The target was a bacterial DUF1905 domain-containing protein, and the binder was a nanobody (VHH). The site spanned strands and neighboring loops of the target and was rich in aromatic side chains.

Target sequence: MRFEFTAPLWEWSARAEWFFVTVPDEASADIREIPRPPRGFGSVRVSVRVGGSSWTTSIFPDSTVGCYVLPIKKAVRVAEGLAEGGEVAVSLTVLDL

Starting binder sequence: QLQLVETGGGLVKPGGSLRLSCVVSGFTSDFLLAAWVRQAPGKELEWVSDIFLISNSIYYADSVKGRFTISTDNAKNTLYLQMSSLKPEDTAVYYCARFDYDDEGESEYWGQGTQVTVSS

A model of the two together, with the target as the first chain:
Amino acid sequence: MRFEFTAPLWEWSARAEWFFVTVPDEASADIREIPRPPRGFGSVRVSVRVGGSSWTTSIFPDSTVGCYVLPIKKAVRVAEGLAEGGEVAVSLTVLDL
Amino acid sequence: QLQLVETGGGLVKPGGSLRLSCVVSGFTSDFLLAAWVRQAPGKELEWVSDIFLISNSIYYADSVKGRFTISTDNAKNTLYLQMSSLKPEDTAVYYCARFDYDDEGESEYWGQGTQVTVSS
């Protein structure tokens, strides 16, 4: 199951160098409905592509807005020249189906 | 090397109370998400409660809402679960878990678990 979206990169105000994108409402709702093994803490394992970078990580549910947040590691931010407030084109594939 | 150790489990009568503690030791960072997860005999893992630091959100499973309270003491690197009005259905091994932000995006840590038994 593959999702493509664009979202702004944000740095969390309480922690320098903690950067995320928010998975949009529609994609988040669709991901939440995917049948998968009922294991873990509500996080979802994903494969991510941004520009020429690909990696595996988890996305985490933010219960206040009903969306997942995706951590963007430093190596990817540097390799792709990502900056806070910039739009990030994300291709996201849910793993462990 | 980060380690999580749960304490505070035990045997208690229905209607009783327990407070679980999860002490984090070793090299410590701040958590992205900290959680209590339980497994009753013969059952799947159940996500009981969590704190998501970014939004400062607290989640409770419907089965425990109003009876359980999650909290942290960052000065002592400790996560708590205050349990009251305990029911036999709450009998389980309770694990603490953390997702910490690092250069790899996130790292996942689990404790060994503490047994809670609610019985007459």

Residues are numbered sequentially along each chain, not by an antibody scheme. All structures and outcomes were computed rather than measured, and may not reflect real binding.

In the starting design, binder CDR1 lay against target R15, W18, F20 and F60, and CDR2 against a patch including target W10, W12 and D62. CDR3 and the framework surrounded target F41. This design was the first reference, meaning the best design so far, from which each variant was made and with which it was compared.

Introducing F31L + Y101L + D103Y into the binder decreased its predicted affinity. Binder Y101 had rested against target W18, F20 and P71 and hydrogen-bonded to the target backbone at F19 and I72, whereas binder F31 and D103 were peripheral. A leucine side chain cannot form those bonds, a plausible cost, but the variant could not be placed reliably and no mutation was isolated.

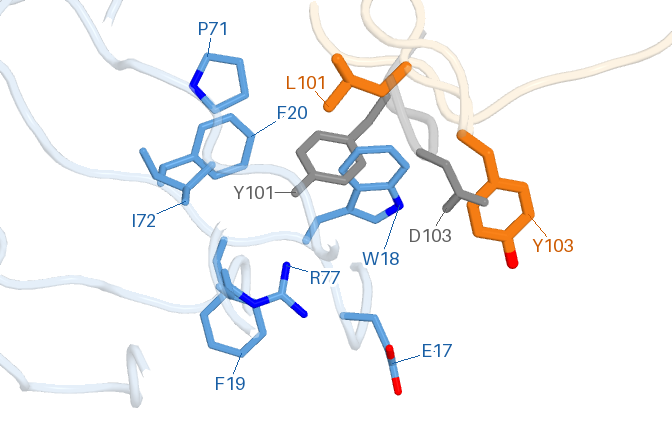
Binder Y101L and D103Y near target W18, F20 and P71, with old side chains in gray, new ones in orange and target residues in blue. Each close-up shows one of several predicted models, with close polar atoms joined by dashes; the text goes by what most predictions agree on, which may be fewer bonds.

F52L rendered the binder neither much more nor much less potent in the prediction. Binder F52 had contacted target F60, D62 and V69, while the leucine met target F41 and F60. Binder D50 and Y59 also reached target F41, perhaps offsetting a lost hydrogen bond between binder S55 and target D62. The reference was kept.

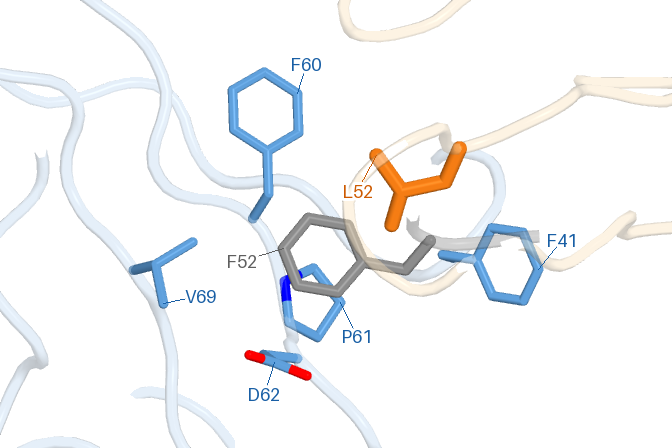
Binder F52L with target F41, F60, D62 and V69.

D50L was computed to be unfavorable for binding. Binder D50 had only grazed target F41, and the variant had no dependable bound arrangement. The contacts therefore did not explain why replacing this charge with a hydrophobic group did harm.

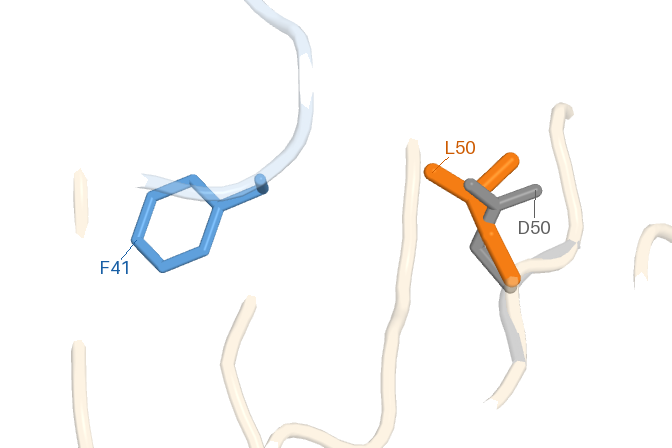
Binder D50L beside target F41, with the variant laid onto the earlier design's pose.

The verdict on D30M + L33M + F99L was improved predicted binding, and this variant became the reference. Binder position 30 exchanged a salt bridge with target R15 for packing against target W12 and W18. Binder M33 reached target F41, where the leucine had made no steady contact, and binder L99 kept target F41 and F60 but released S43. Flexible, nonpolar methionines may have suited these aromatic surfaces, although the binder also shifted and no single mutation could be credited.

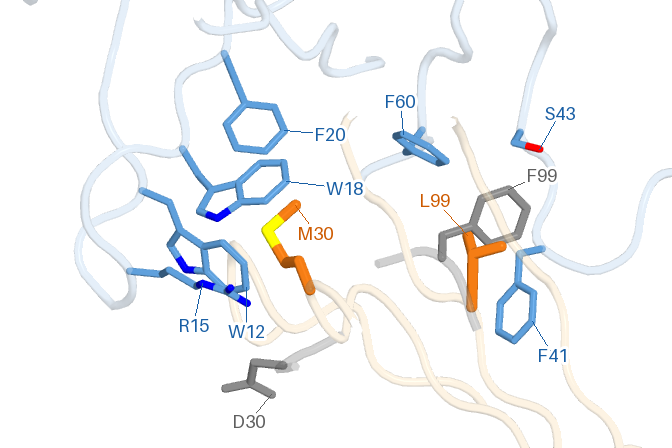
Binder D30M and F99L with target W12, R15, W18, F41 and F60.

The modelled affinity of the L32W + E106D variant probably stayed level with the reference. Binder L32 had touched target F60, and the tryptophan added W12, W18, F20 and P71. The shorter binder D106 kept hydrogen bonds to target S43 and S58 but lost the salt bridge to target R39. Gain and loss may have cancelled, and neither mutation was retained.

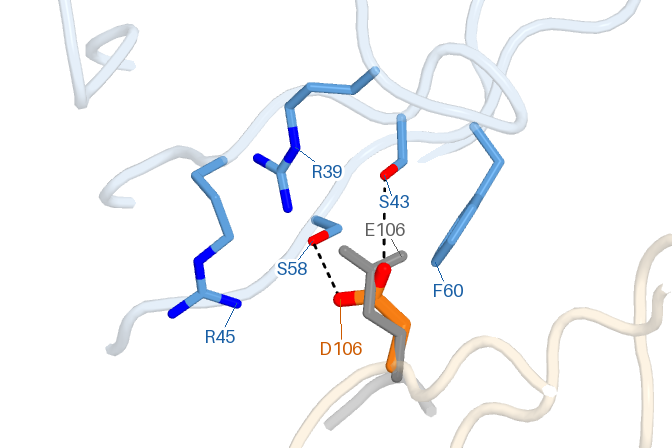
Binder E106D with target R39, S43, S58 and F60.

When the binder was modified by M30N + A34S, its expected affinity held about steady. Binder N30 kept the methionine's contact with target W18 but not W12, while binder position 34 remained at the fringe of target F41. Binder S57 gained a hydrogen bond to the backbone of target S63. The pair was not carried forward.

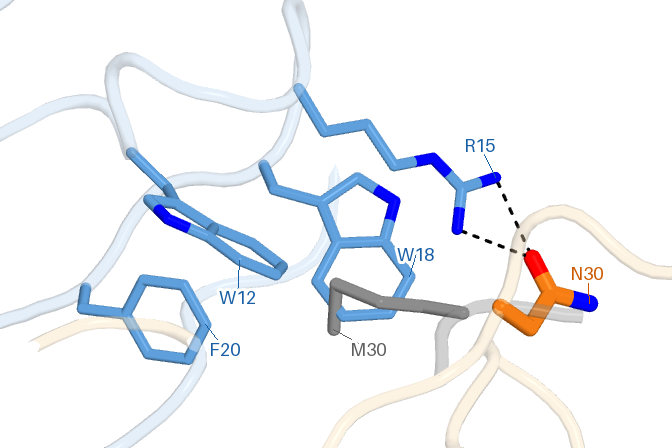
Binder M30N with target W12, R15 and W18.

Introducing F52L + D100L increased predicted affinity and gave a new reference. Binder L52 kept target D62 but released F60 and V69, and binder position 100 made no steady contact before or after. Elsewhere, binder L32 gained target W18 and F20, and binder M33 gained target F60. Because F52L alone had been neutral in the starting design, the benefit may have come from D100L or from the altered context, possibly through closer seating of CDR1.

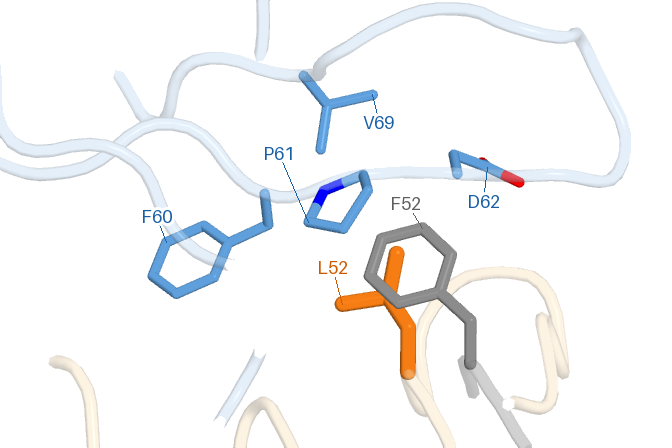
Binder F52L with target F60, P61, D62 and V69.

M30N + M33F left the binder's computed potency about the same, and the reference stood. Binder position 30 moved from target W12 and R15 to W18. Binder F33 preserved the methionine's contacts with target F41 and F60 and added P61. Binder L32, however, lost target W18 and F20, suggesting that packing was merely redistributed.

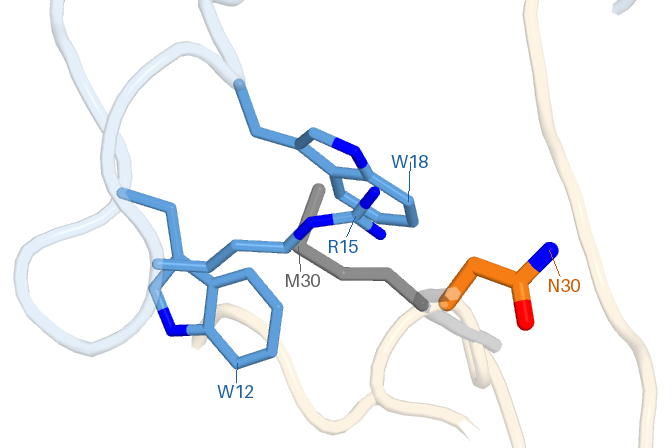
Binder M30N beside target W12, R15 and W18.

M30Y + A97W was predicted to be unfavorable. Binder Y30 kept target R15 and traded W12 for W18. Binder W97 pressed against target F41, which the alanine had scarcely reached, but binder A35, L99 and E108 all lost that ring. The bulky tryptophan may have displaced its neighbors, although its effect was not separated from that of M30Y.

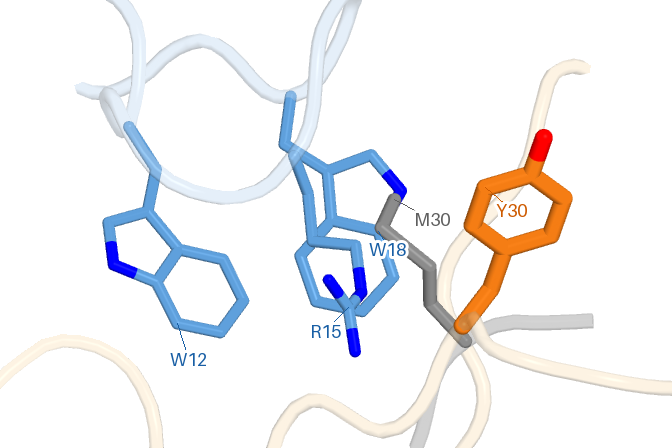
Binder M30Y with target W12, R15 and W18.

For F31I + S57A, the computed verdict was essentially unchanged binding, and neither mutation was kept. Binder position 31 stayed marginal, brushing target W12 instead of W18. Binder A57 gave up the serine's hydrogen bonds to target S63 but lay against target D62 and S63. Those bonds may have contributed little, as is common where water can substitute.

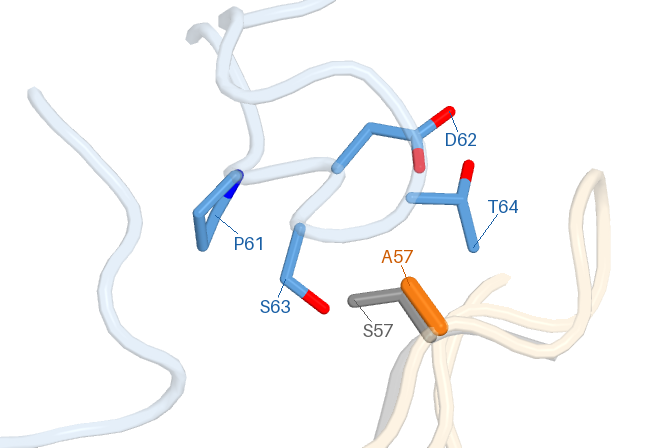
Binder S57A with target D62, S63 and T64.

The predicted affinity of the A34S variant rose far above that of the reference, which it replaced. Alanine and serine alike only skimmed target F41, so direct contact did not explain the gain. Binder M30 newly reached target A16, however, and binder L53 and I54 reached target W18. The serine may have adjusted how CDR1 and CDR2 were presented. Its earlier neutral result alongside M30N, on a different reference, suggested that the benefit depended on context.

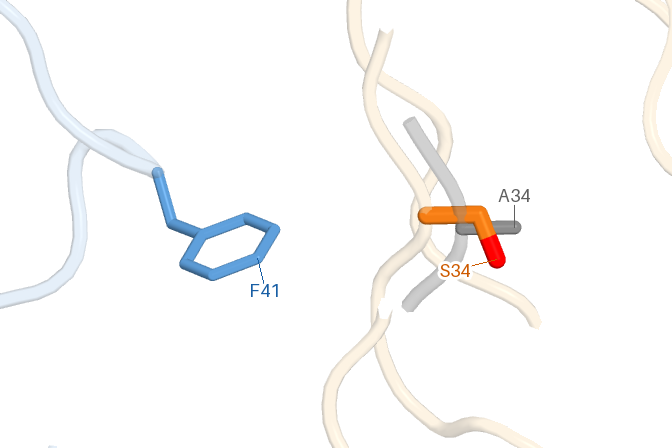
Binder A34S beside target F41.

When the binder was modified by I54Y, its modelled affinity fell sharply. Binder I54 had nestled against target W12, W18 and F20, with its backbone hydrogen-bonded to W12. The tyrosine lost that bond and target W18, instead reaching target V69 and bonding to the backbone of target P61. The salt bridge between binder D50 and target R39 also disappeared, suggesting that the larger ring disturbed the wider fit.

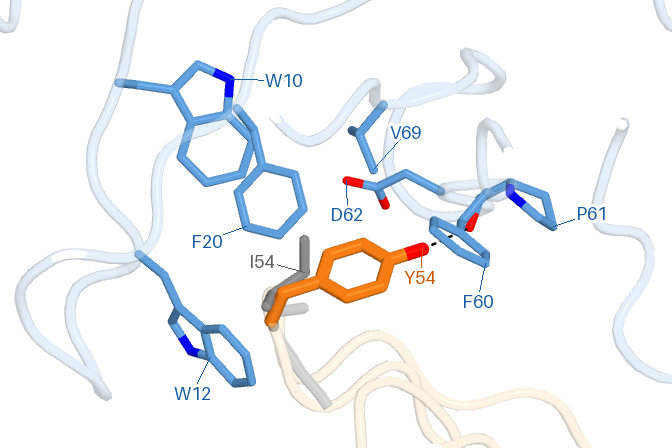
Binder I54Y with target W12, F20, P61 and V69.

Introducing I54W greatly decreased expected affinity. The tryptophan stayed against target W12 and gained target F60, D62 and V69, but gave up target W18 and F20 and the backbone bond to W12. Binder D50 again lost target R39. Both substitutions thus implied that this aromatic patch accommodated a compact, branched side chain better than a large ring.

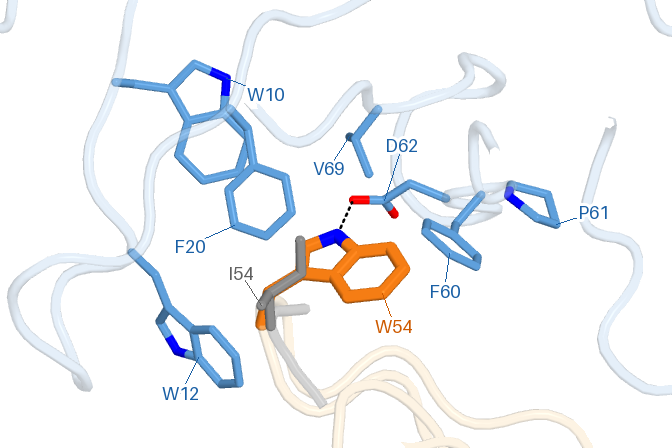
Binder I54W with target W12, F60, D62 and V69.

M30N + M33A rendered the binder far less potent in the prediction. Binder M30 had covered target W12, A16 and W18, whereas the asparagine only grazed W18. Binder A33 kept target F41 but no longer reached F60. Since M30N had appeared in neutral variants before, shortening position 33 was a plausible cause, although M30 may have mattered more in this reference.

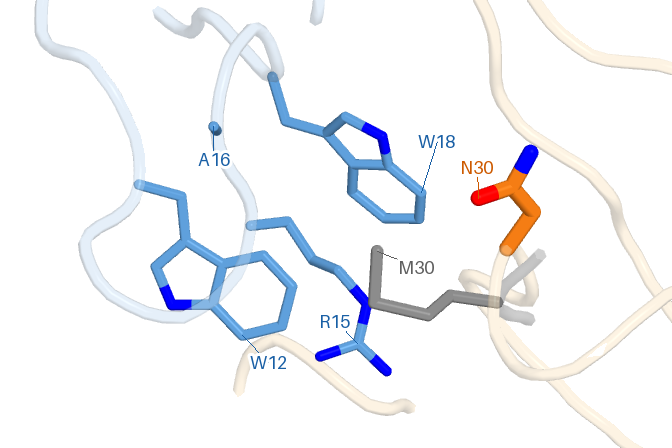
Binder M30N with target W12, A16 and W18.

The verdict on D50Q + Y101F + E108S was greatly reduced predicted binding. Binder Q50 exchanged the salt bridge with target R39 for packing on target F41 and a hydrogen bond to its backbone. Binder F101 kept target P71 but met target W18 through a backbone hydrogen bond instead of packing, and the short binder S108 lost target F41. Binder W47 and Y59 also parted from target R39. The damage could not be assigned to any one mutation.

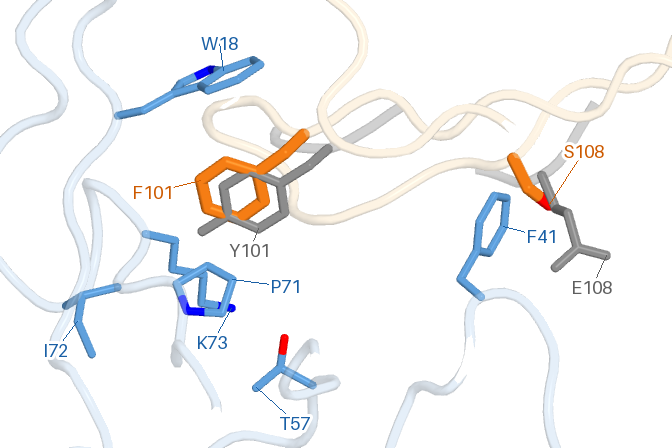
Binder Y101F and E108S with target W18, F41 and P71.

The computed affinity of the Y59H variant probably stayed level with the reference, which was retained. Binder Y59 had leaned on target R39, while the histidine had no consistent partner. Binder W47 and D50 lost target R39 as well, salt bridge included. Loss of that bridge alone was therefore unlikely to explain the earlier large declines.

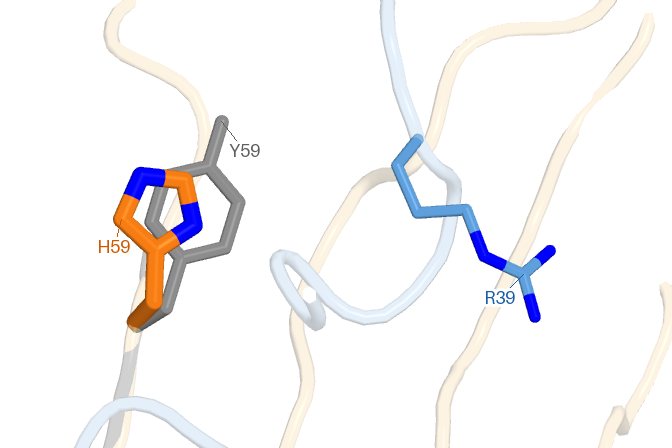
Binder Y59H beside target R39.

When the binder was modified by S55G + E108D, its predicted affinity fell steeply. Binder G55 lacked the hydroxyl of the serine, which had hydrogen-bonded to target D62. Binder D108 kept the glutamate's charge but lost target F41, as serine had, suggesting that length mattered there. Binder I54 also lost its backbone bond to target W12 and its contact with target W18. Either mutation could have been responsible.

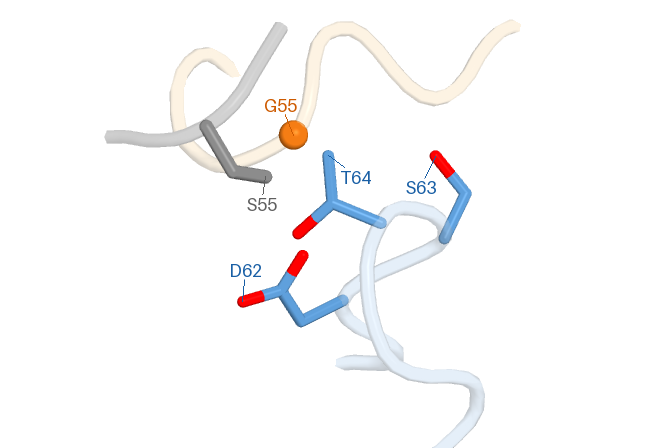
Binder S55G with target D62, S63 and T64.

The best design overall carried D30M + L33M + A34S + F52L + F99L + D100L. It had a confidently modelled interface and was predicted to bind far better than the starting design.

Final binder sequence: QLQLVETGGGLVKPGGSLRLSCVVSGFTSMFLMSAWVRQAPGKELEWVSDILLISNSIYYADSVKGRFTISTDNAKNTLYLQMSSLKPEDTAVYYCARLLYDDEGESEYWGQGTQVTVSS

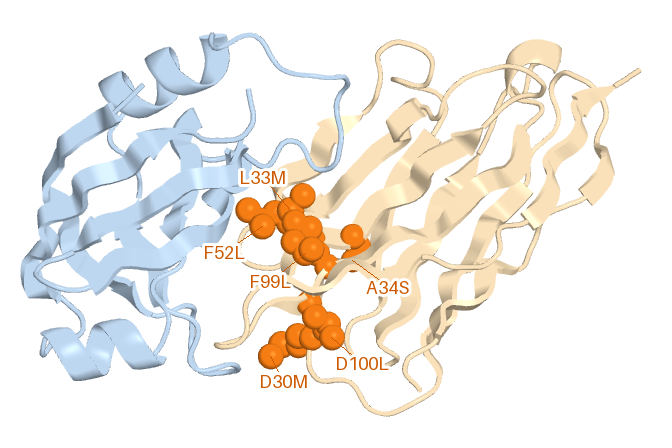
The whole final complex, with the target in pale blue, the binder in pale orange and side chains that differ from the start as orange spheres.

Taken together, the predictions favored medium-sized nonpolar side chains against the target's aromatic residues. Binder M30, L53 and I54 covered the patch around target W12 and W18, binder L32 bridged target W18 and F60, and binder M33 and L99 engaged target F41 and F60. Serine was favored at binder position 34 in this setting, apparently indirectly. Around this core, the best design kept binder Y101 against target W18 and P71, binder W47 and the long E108 against target F41, binder S55 bonded to target D62, and the acidic binder E106 paired with target R45, T57 and S58.

The predictions disfavored large aromatics at binder position 54 and leucine in place of binder D50. With less certainty, because the mutations came in combinations, they also disfavored tryptophan at binder position 97, replacement of binder Y101, and shorter side chains at binder positions 33, 55 and 108. New contacts made by bulkier residues tended to bring no predicted benefit when existing packing was lost in exchange.